Designing a nanobody against a DUF1433 domain-containing protein

The starting design is a nanobody (VHH) with no reliably predicted way of sitting on its target, a DUF1433 domain-containing protein from Bacillota. All structures and outcomes described here are computed, and none has been measured in an experiment.

Target sequence, which may be one domain of the protein: MNTNSDNYDEGTIKKAKETVESYIRNNYQNIKAVEFEDGDFSSPMGGLMIEGTVNGKAGFSADIDDKTFQVGSFGEKKGFPELKEECKEKICDY

Starting nanobody: EVQLVESGGGLVQPGGSLTLSCAASGFNIFHHDMAWYRQAPGKKRELVAGINLRGRTRYMDSVKGRFTISRDNAKNSVYLQMNSLRAEDTAVYYCAAGFFFHVNYDGGDGYWGQGTLVTVSS

Here is the predicted structure of the unmutated complex.
């Protein structure tokens, strides 16, 4: 089995990145910029992994279902902005 | 104040069962992967089981089929059902919140409990 290939086309990657940015902007405060890392989009969970930074410094990782384009997991790294108050008890629409 | 509090540990014979519970306070688990880790004396802490935002689970190979992780977002709690326990399962078990499914995530910014001891012995 060849596991070294990227299986996602540019359109799918673009949609995943747009989804992650929407998730971040709709759930977190004080998002001025979202930048994405290029690289291996493989995920141990069988979807796309999207990594990047917000506001030039605070890192994140997200796992996106490649069929539904829903956020399956989201990892905030040190210094990531706070959740919006209304999103602390639910995942806000994105 | 953010806390994760584990409970349900104890002494059990080989082949027995325990249910571990983890109650979160000071934050909502909705936006976090949740996981159980364990650490035996003299060994590194290791991932035992994880459950993501959507309920997808992951287990270390040695516990597959014996342990079940679950989450109850309404109770802000996570559970580990441990069946067919073996001496090798003896460890302090820790509940953690973060992004534990991804190789590049180190867990350093996540929340951790103080642990509950599980001893499997005759």
């Amino acid at each position: 089995m060849n596991t070294n290939s990227d299986n996602y086309d540019e359109g799918t990657i673009k949609k995943a990145k747009e989804t992650v940015e929407s998730y971040i902007r709709n759930n977190y405060q004080n998002i001025k910029a979202v930048e994405f890392e290029d690289g291996d989009f493989s995920s141990p969970m069988g979807g796309l992994m999207i990594e990047g930074t917000v506001n030039g410094k605070a890192g994140f990782s997200a796992d996106i279902d490649d069929k539904t384009f829903q956020v399956g997991s989201f990892g905030e790294k040190k210094g990531f902005p706070e959740l919006k108050e209304e999103c602390k008890e639910k995942i806000c629409d994105y | 104040e953010v806390q994760l509090v584990e409970s349900g540990g104890g002494l059990v014979q080989p082949g027995g069962s325990l249910t571990l519970s983890c109650a979160a306070s000071g934050f909502n688990i909705f936006h976090h992967d949740m996981a159980w880790y364990r650490q035996a004396p003299g060994k590194k802490r290791e991932l035992v089981a994880g459950i993501n935002l959507r309920g997808r689970t992951r287990y270390m190979d040695s516990v597959k089929g014996r342990f079940t992780i679950s989450r109850d977002n309404a109770k802000n709690s996570v559970y580990l059902q441990m069946n067919s326990l073996r001496a090798e399962d003896t460890a302090v078990y820790y509940c953690a919140a973060g992004f534990f499914f991804h190789v590049n995530y180190d867990g350093g910014d996540g929340y951790w409990g103080q642990g509950t001891l599980v001893t499997v012995s005759s």

Residues are numbered sequentially along each chain, not by an antibody scheme. Each variant is made from the parent, the best design up to that point, by replacements in the binder's loops CDR1, CDR2 and CDR3.

1. The first variant has leucine in place of His102 and phenylalanine in place of Tyr105, both in CDR3. Without a dependable starting pose, neither old residue can be assigned contacts. Engineered into the parent, the pair is predicted to tighten binding, and this variant becomes the parent. A pose now emerges on the target's strands: Leu102 lies against target Met49, Ser61, Ala62, Asp63, Ser73 and Phe74, and Phe105 against target Ser61, Gly75, Glu76 and Lys77. Less polar side chains are probably easier to bury on this surface, though neither replacement can be credited alone.

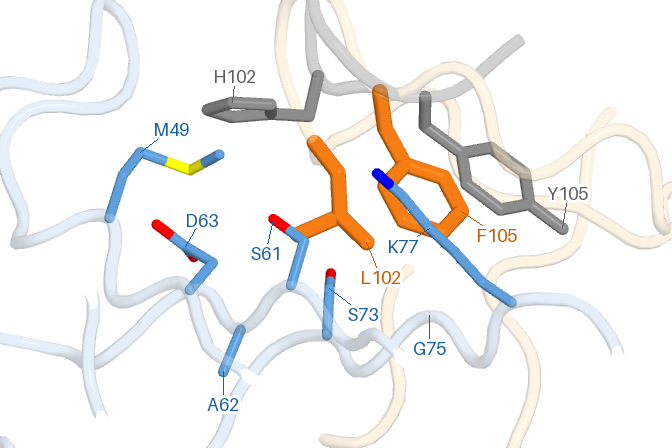
Leucine in place of His102 and phenylalanine in place of Tyr105, with old side chains gray, new ones orange and target residues, including Met49, Ser61 and Gly75, blue. Only one of the repeated predictions is pictured each time, with dashes for its possible hydrogen bonds; the text goes by what most predictions agree on, which may be fewer bonds.

2. Also in CDR3, tyrosine goes in place of Phe99, which rests on target Phe74 and Gly75, and leucine in place of Phe101, which touches target Met45. Of the two designs, the better predicted binder is the parent, by far. The variant cannot be placed reliably. Tyrosine's hydroxyl may be costly to bury, or the ring at 101 may be missed.

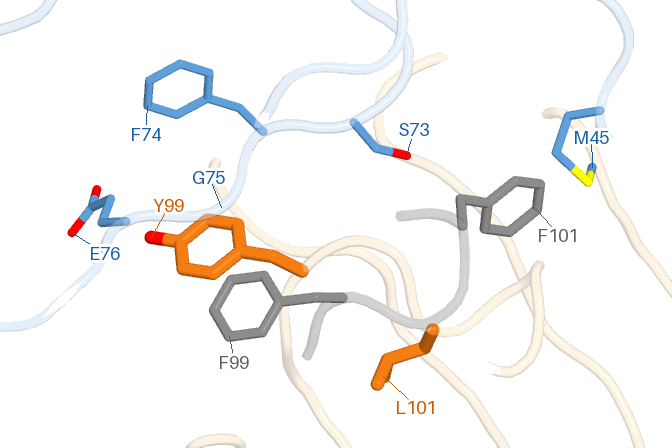
Tyrosine in place of Phe99 and leucine in place of Phe101, with target Met45, Phe74 and Gly75.

3. This variant has serine in place of Asn28, a CDR1 residue that touches target Lys88 and Glu89 and hydrogen-bonds to the Lys88 backbone. The bottom line is essentially unchanged predicted binding, and the parent stays. Serine keeps the hydrogen bond without the packing, while contacts rearrange in the other loops. A small polar residue seems sufficient here.

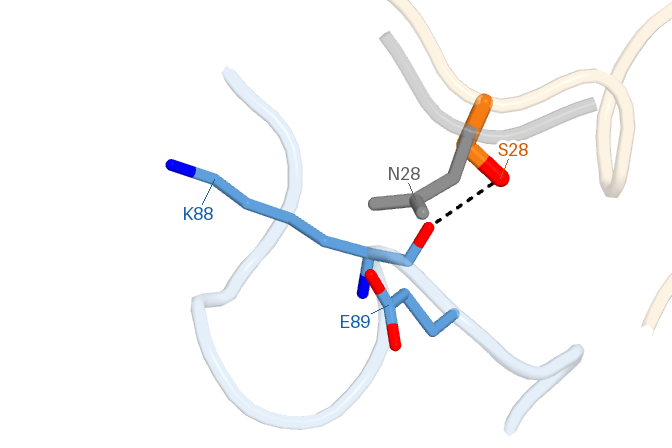
Serine in place of Asn28, with target Lys88 and Glu89.

4. Glutamine goes in place of Phe99, which contacts target Phe74 and Gly75, and methionine in place of Leu102, which covers the target strands around Ala62 and Ser73. Built into the parent, these replacements greatly loosen modelled binding. No trustworthy pose remains. Trading an aromatic ring for a polar amide, or branched leucine for flexible methionine, could each undermine the packing.

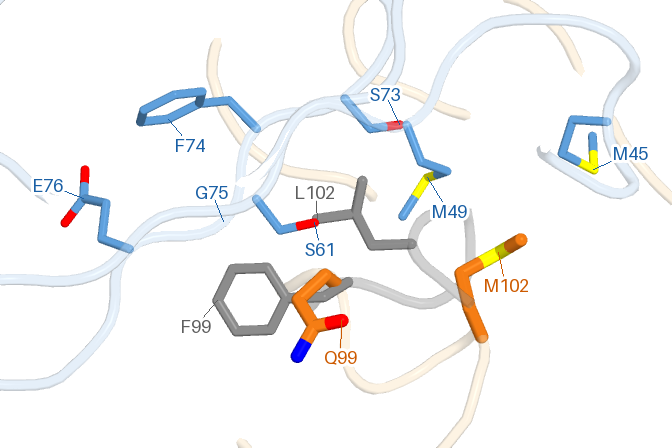
Glutamine in place of Phe99 and methionine in place of Leu102, with target Met49, Ser61, Phe74 and Gly75.

5. In CDR2, glycine goes in place of Arg58, which leans on target Met45. Between parent and variant, the parent is expected to bind far better. The variant has no settled pose. Glycine removes the side chain that covers the methionine and also frees the backbone, so the loss may reflect both missing contact and poorer support for the loop.

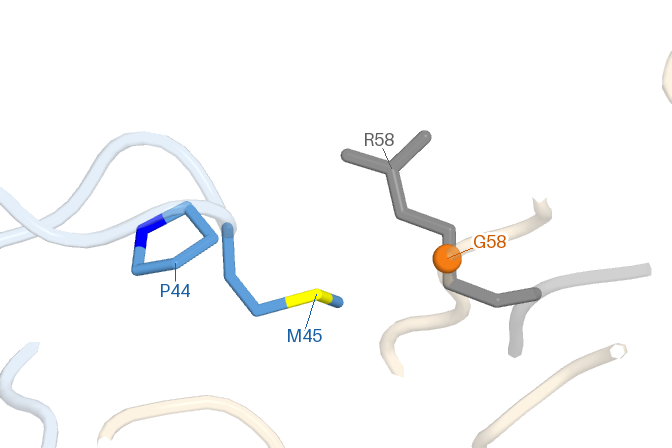
Glycine in place of Arg58, with target Pro44 and Met45.

6. Aspartate goes in place of Phe30, which lies against target Glu89 and Lys90, and tyrosine in place of Arg54, which hydrogen-bonds to target Gln70. The net result is much poorer predicted binding. The pose is too uncertain to give new contacts. Aspartate might be repelled by target Glu89, and tyrosine might fail to reproduce arginine's hydrogen bond.

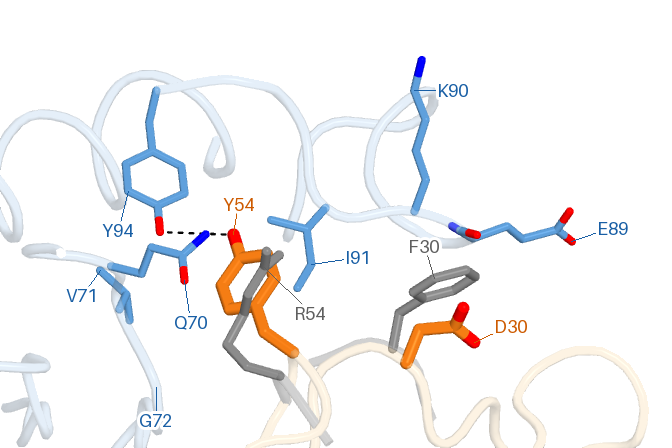
Aspartate in place of Phe30 and tyrosine in place of Arg54, with target Gln70, Glu89 and Lys90.

7. Valine goes in place of Phe30, again changing the CDR1 residue beside target Glu89 and Lys90. Introduced into the parent, it tightens predicted binding and is carried forward. Val30 meets target Lys90 and Ile91. Elsewhere, binder Asp33 gains packing against target Ser73, while binder Leu102 loses some strand contacts. A compact, uncharged side chain may fit this target loop better than a bulky ring.

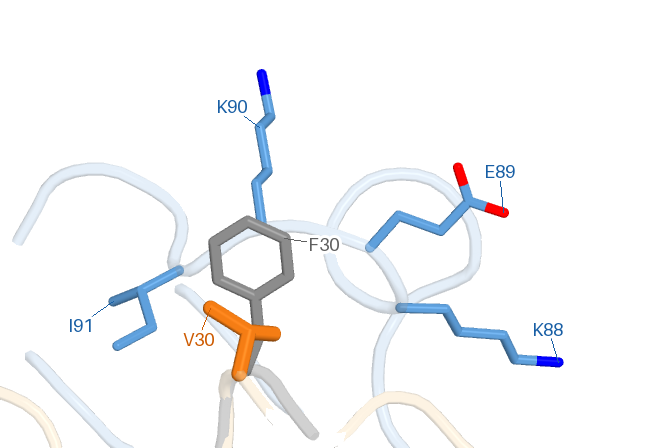
Valine in place of Phe30, with target Glu89, Lys90 and Ile91.

8. Methionine goes in place of Leu53, and proline in place of Val103. Leu53 touches target Gly72 and Ser73 and shares a backbone-to-backbone hydrogen bond with Gly72, while Val103 touches target Pro44. Of the two designs, the better predicted binder is the variant, which becomes the parent. The pose shifts: Met53 keeps leucine's interactions and adds target Val71 and Ile91, Pro103 meets target Pro44 and Met49, and binder Leu102 recovers its lost contacts. Methionine's reach and proline's stiffening of CDR3 are both plausible contributors, but their effects cannot be separated.

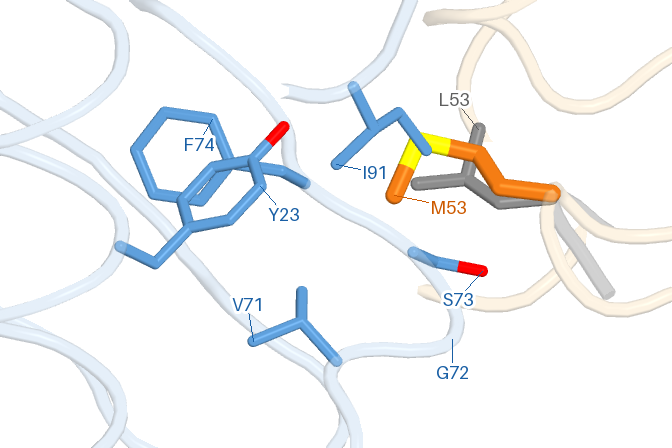
Methionine in place of Leu53, with target Val71, Gly72, Ser73 and Ile91.

9. This variant has leucine in place of Asp33, which hydrogen-bonds to target Ser73, and aspartate in place of Leu102, which spreads across the target strands. The bottom line is poorer computed binding. Leu33 touches target Met45, Asp102 makes no lasting contact, and binder Pro103 comes away from target Pro44 and Met49. Burying a charge near target Asp63 is probably unfavorable, and the lost hydrogen bond may add to the cost.

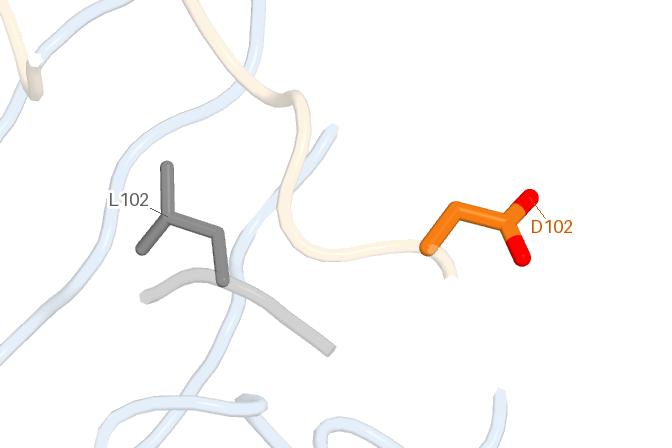
Aspartate in place of Leu102 in the binder.

10. Arginine goes in place of Met53, which contacts target Val71, Gly72, Ser73 and Ile91, and lysine in place of Arg58, which rests on target Met45. Engineered into the parent, the pair loosens predicted binding. Arg53 keeps the backbone bond to target Gly72 and adds hydrogen bonds to target Tyr23 and the Val71 backbone, but its packing moves to Tyr23. Lys58 still touches target Met45. The new polar bonds may not repay the loss of methionine's nonpolar fit, although lysine could share responsibility.

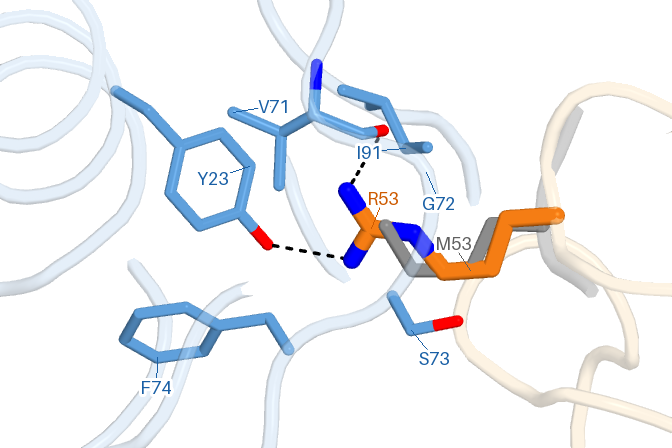
Arginine in place of Met53, with target Tyr23, Val71, Gly72 and Ile91.

11. Asparagine goes in place of Asp33, the hydrogen-bond partner of target Ser73, and leucine in place of Arg56, which bonds to the backbone of target Met45. Of parent and variant, the parent is the far better binder in the prediction. Asn33 touches the serine without bonding, and Leu56 only grazes the methionine. Binder His31 and Met53 gain contacts with target Tyr23 as binder Phe99 and Leu102 lose strand contacts. Losing both hydrogen bonds may let the loops slip.

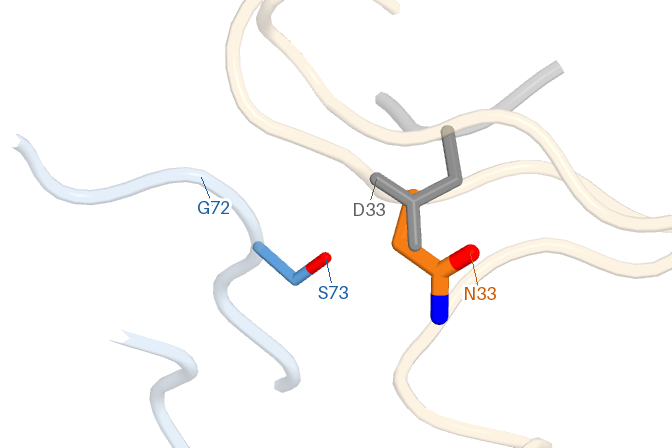
Asparagine in place of Asp33, with target Gly72 and Ser73.

12. Isoleucine goes in place of Phe101, which only brushes target Met45, Asp63 and Ser73, and leucine in place of Phe105, which covers target Phe60, Ser61, Gly75, Glu76 and Lys77. The upshot is weaker predicted binding. Ile101 gains packing against target Pro44, Met45 and Met49, but Leu105 has no stable contact. The ring at 105 may matter more than those gains, since a glycine in a strand leaves room for a flat aromatic group to lie close.

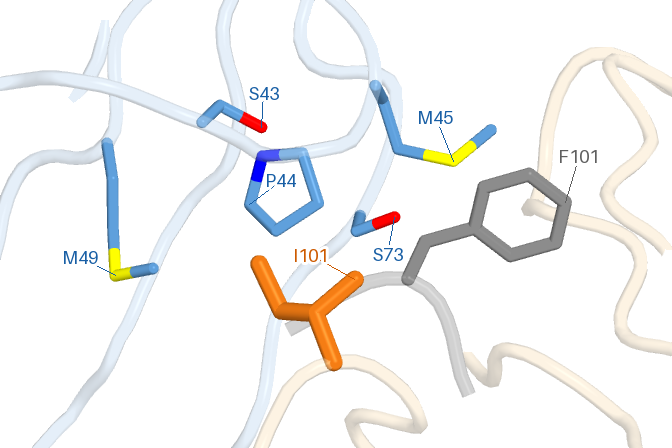
Isoleucine in place of Phe101, with target Pro44, Met45 and Met49.

13. Aspartate goes in place of Asn28, which now touches target Glu89, and tyrosine in place of His31, which contacts target Leu83 and Ile91 and hydrogen-bonds to the target backbone at Cys87 and Lys90. Added to the parent, they sharply loosen modelled binding. Tyr31 retains histidine's contacts and adds a hydrogen bond to target Asn27, while Asp28 just skims target Lys88. Target Glu89 loses contact with binder positions 28 and 30, perhaps through charge repulsion, but the contacts do not explain so large a drop.

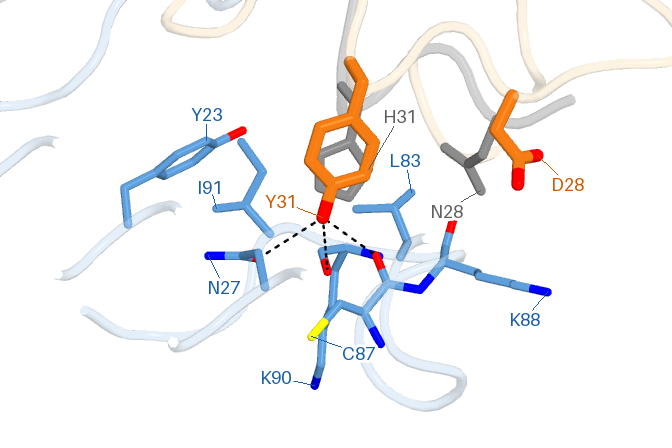
Aspartate in place of Asn28 and tyrosine in place of His31, with target Asn27, Leu83, Lys88 and Ile91.

14. Tryptophan goes in place of Arg56, which hydrogen-bonds to the backbone of target Met45, and isoleucine in place of Arg58, which lies against the same residue. Of the two designs, the parent is predicted to bind better. Ile58 keeps its contact, but Trp56 sits against target Asp65 with no backbone bond, and binder Pro103 loses target Met49. The arginines may suit this acidic target through both hydrogen bonding and positive charge.

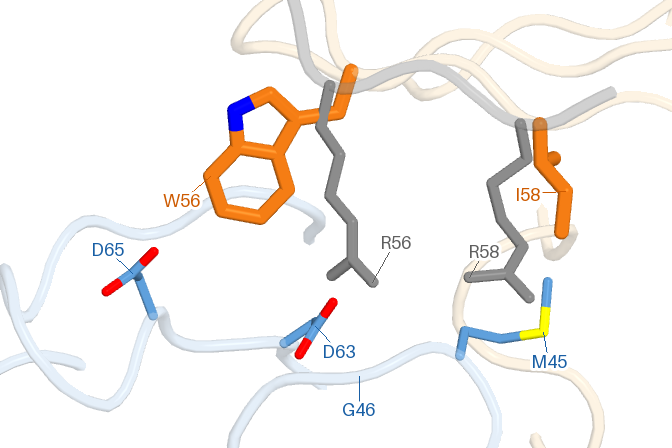
Tryptophan in place of Arg56 and isoleucine in place of Arg58, with target Met45, Asp63 and Asp65.

15. This variant has proline in place of Arg56, the partner of the target Met45 backbone, and leucine in place of Phe105, which lies over the target strands around Ser61 and Gly75. The bottom line is much poorer predicted binding. Pro56 scarcely reaches the methionine, and Leu105 keeps only target Gly75 and Lys77. Proline cannot donate a hydrogen bond and leucine covers less surface, so two separate anchors probably weaken together.

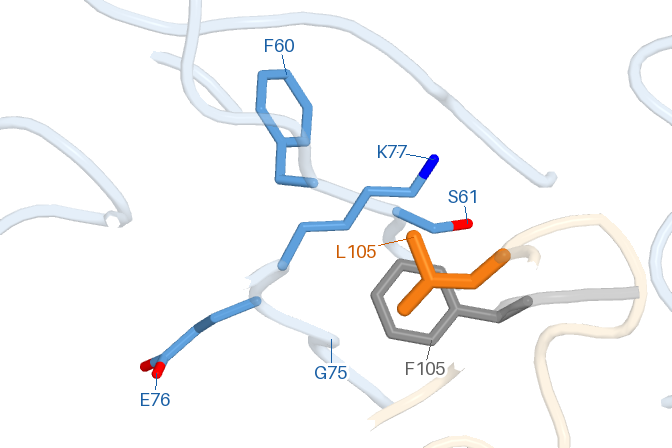
Leucine in place of Phe105, with target Phe60, Ser61, Gly75 and Lys77.

16. Valine goes in place of Leu102, which contacts target Met49, Ser61, Ala62, Asp63, Ser73 and Phe74. Made in the parent, this replacement loosens predicted binding. Val102 touches only target Pro44, and binder Phe105 loses target Phe60, Ser61 and Glu76. Hydrophobicity alone is apparently not enough: valine, one carbon shorter, seems unable to reach the strands and keep CDR3 seated.

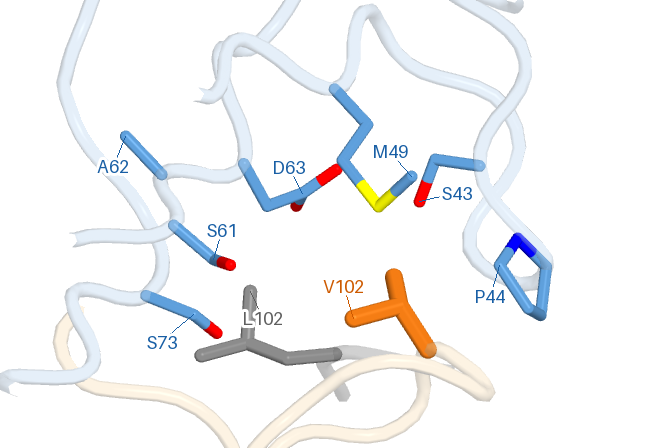
Valine in place of Leu102, with target Pro44, Met49, Ser61 and Ser73.

17. Asparagine goes in place of Asp33, which hydrogen-bonds to target Ser73, and lysine in place of Arg54, which both touches and hydrogen-bonds to target Gln70. Between the two designs, the parent is expected to bind far better. Both new residues touch the old partners, but neither makes the hydrogen bond. The pose shifts, and binder Arg56 gains a salt bridge to target Asp65 while binder Phe99 and Leu102 lose contacts. Even conservative replacements may upset interactions that depend on exact charge and geometry.

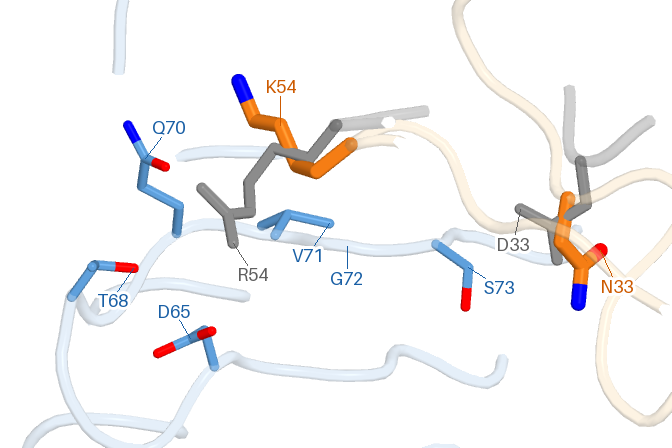
Asparagine in place of Asp33 and lysine in place of Arg54, with target Asp65, Gln70 and Ser73.

The best design overall is variant 8. It carries valine in place of Phe30, methionine in place of Leu53, leucine in place of His102, proline in place of Val103 and phenylalanine in place of Tyr105. It is predicted to bind far better than the starting design, with moderate confidence in the modelled interface.

Final nanobody: EVQLVESGGGLVQPGGSLTLSCAASGFNIVHHDMAWYRQAPGKKRELVAGINMRGRTRYMDSVKGRFTISRDNAKNSVYLQMNSLRAEDTAVYYCAAGFFFLPNFDGGDGYWGQGTLVTVSS

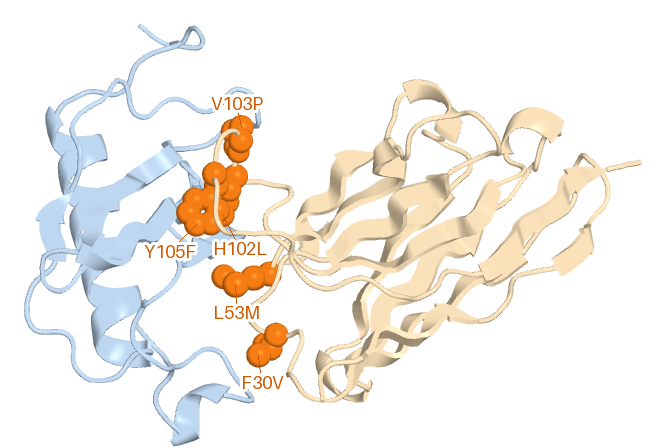
The whole final complex, with the target pale blue, the binder pale orange and side chains that differ from the start as orange spheres.

For this target, the predictions favor nonpolar CDR3 side chains laid across the strands: leucine at binder position 102 reaching toward target Ala62 and Phe74, phenylalanines at 99 and 105 beside target Gly75, and proline at 103 against target Pro44 and Met49. Around target Ile91, they favor a compact valine at binder position 30 and a flexible methionine at 53. They also favor keeping the binder's hydrogen bonds, from His31 to the target backbone at Cys87 and Lys90, Asp33 to target Ser73, Arg54 to target Gln70 and Arg56 to the target Met45 backbone, with Arg58 covering that methionine.

The clearest things to avoid, each tested alone, are shortening binder Leu102 to valine and stripping the side chain from Arg58. Paired replacements argue less directly against negative charge at binder positions 28, 30 or 102, giving up phenylalanine at 99 or 105, and replacing Asp33, Arg54 or Arg56. New contacts with the target helix at Tyr23 and Asn27 appear only in variants with weaker predicted binding, so they seem a poor trade for the existing strand packing and hydrogen bonds.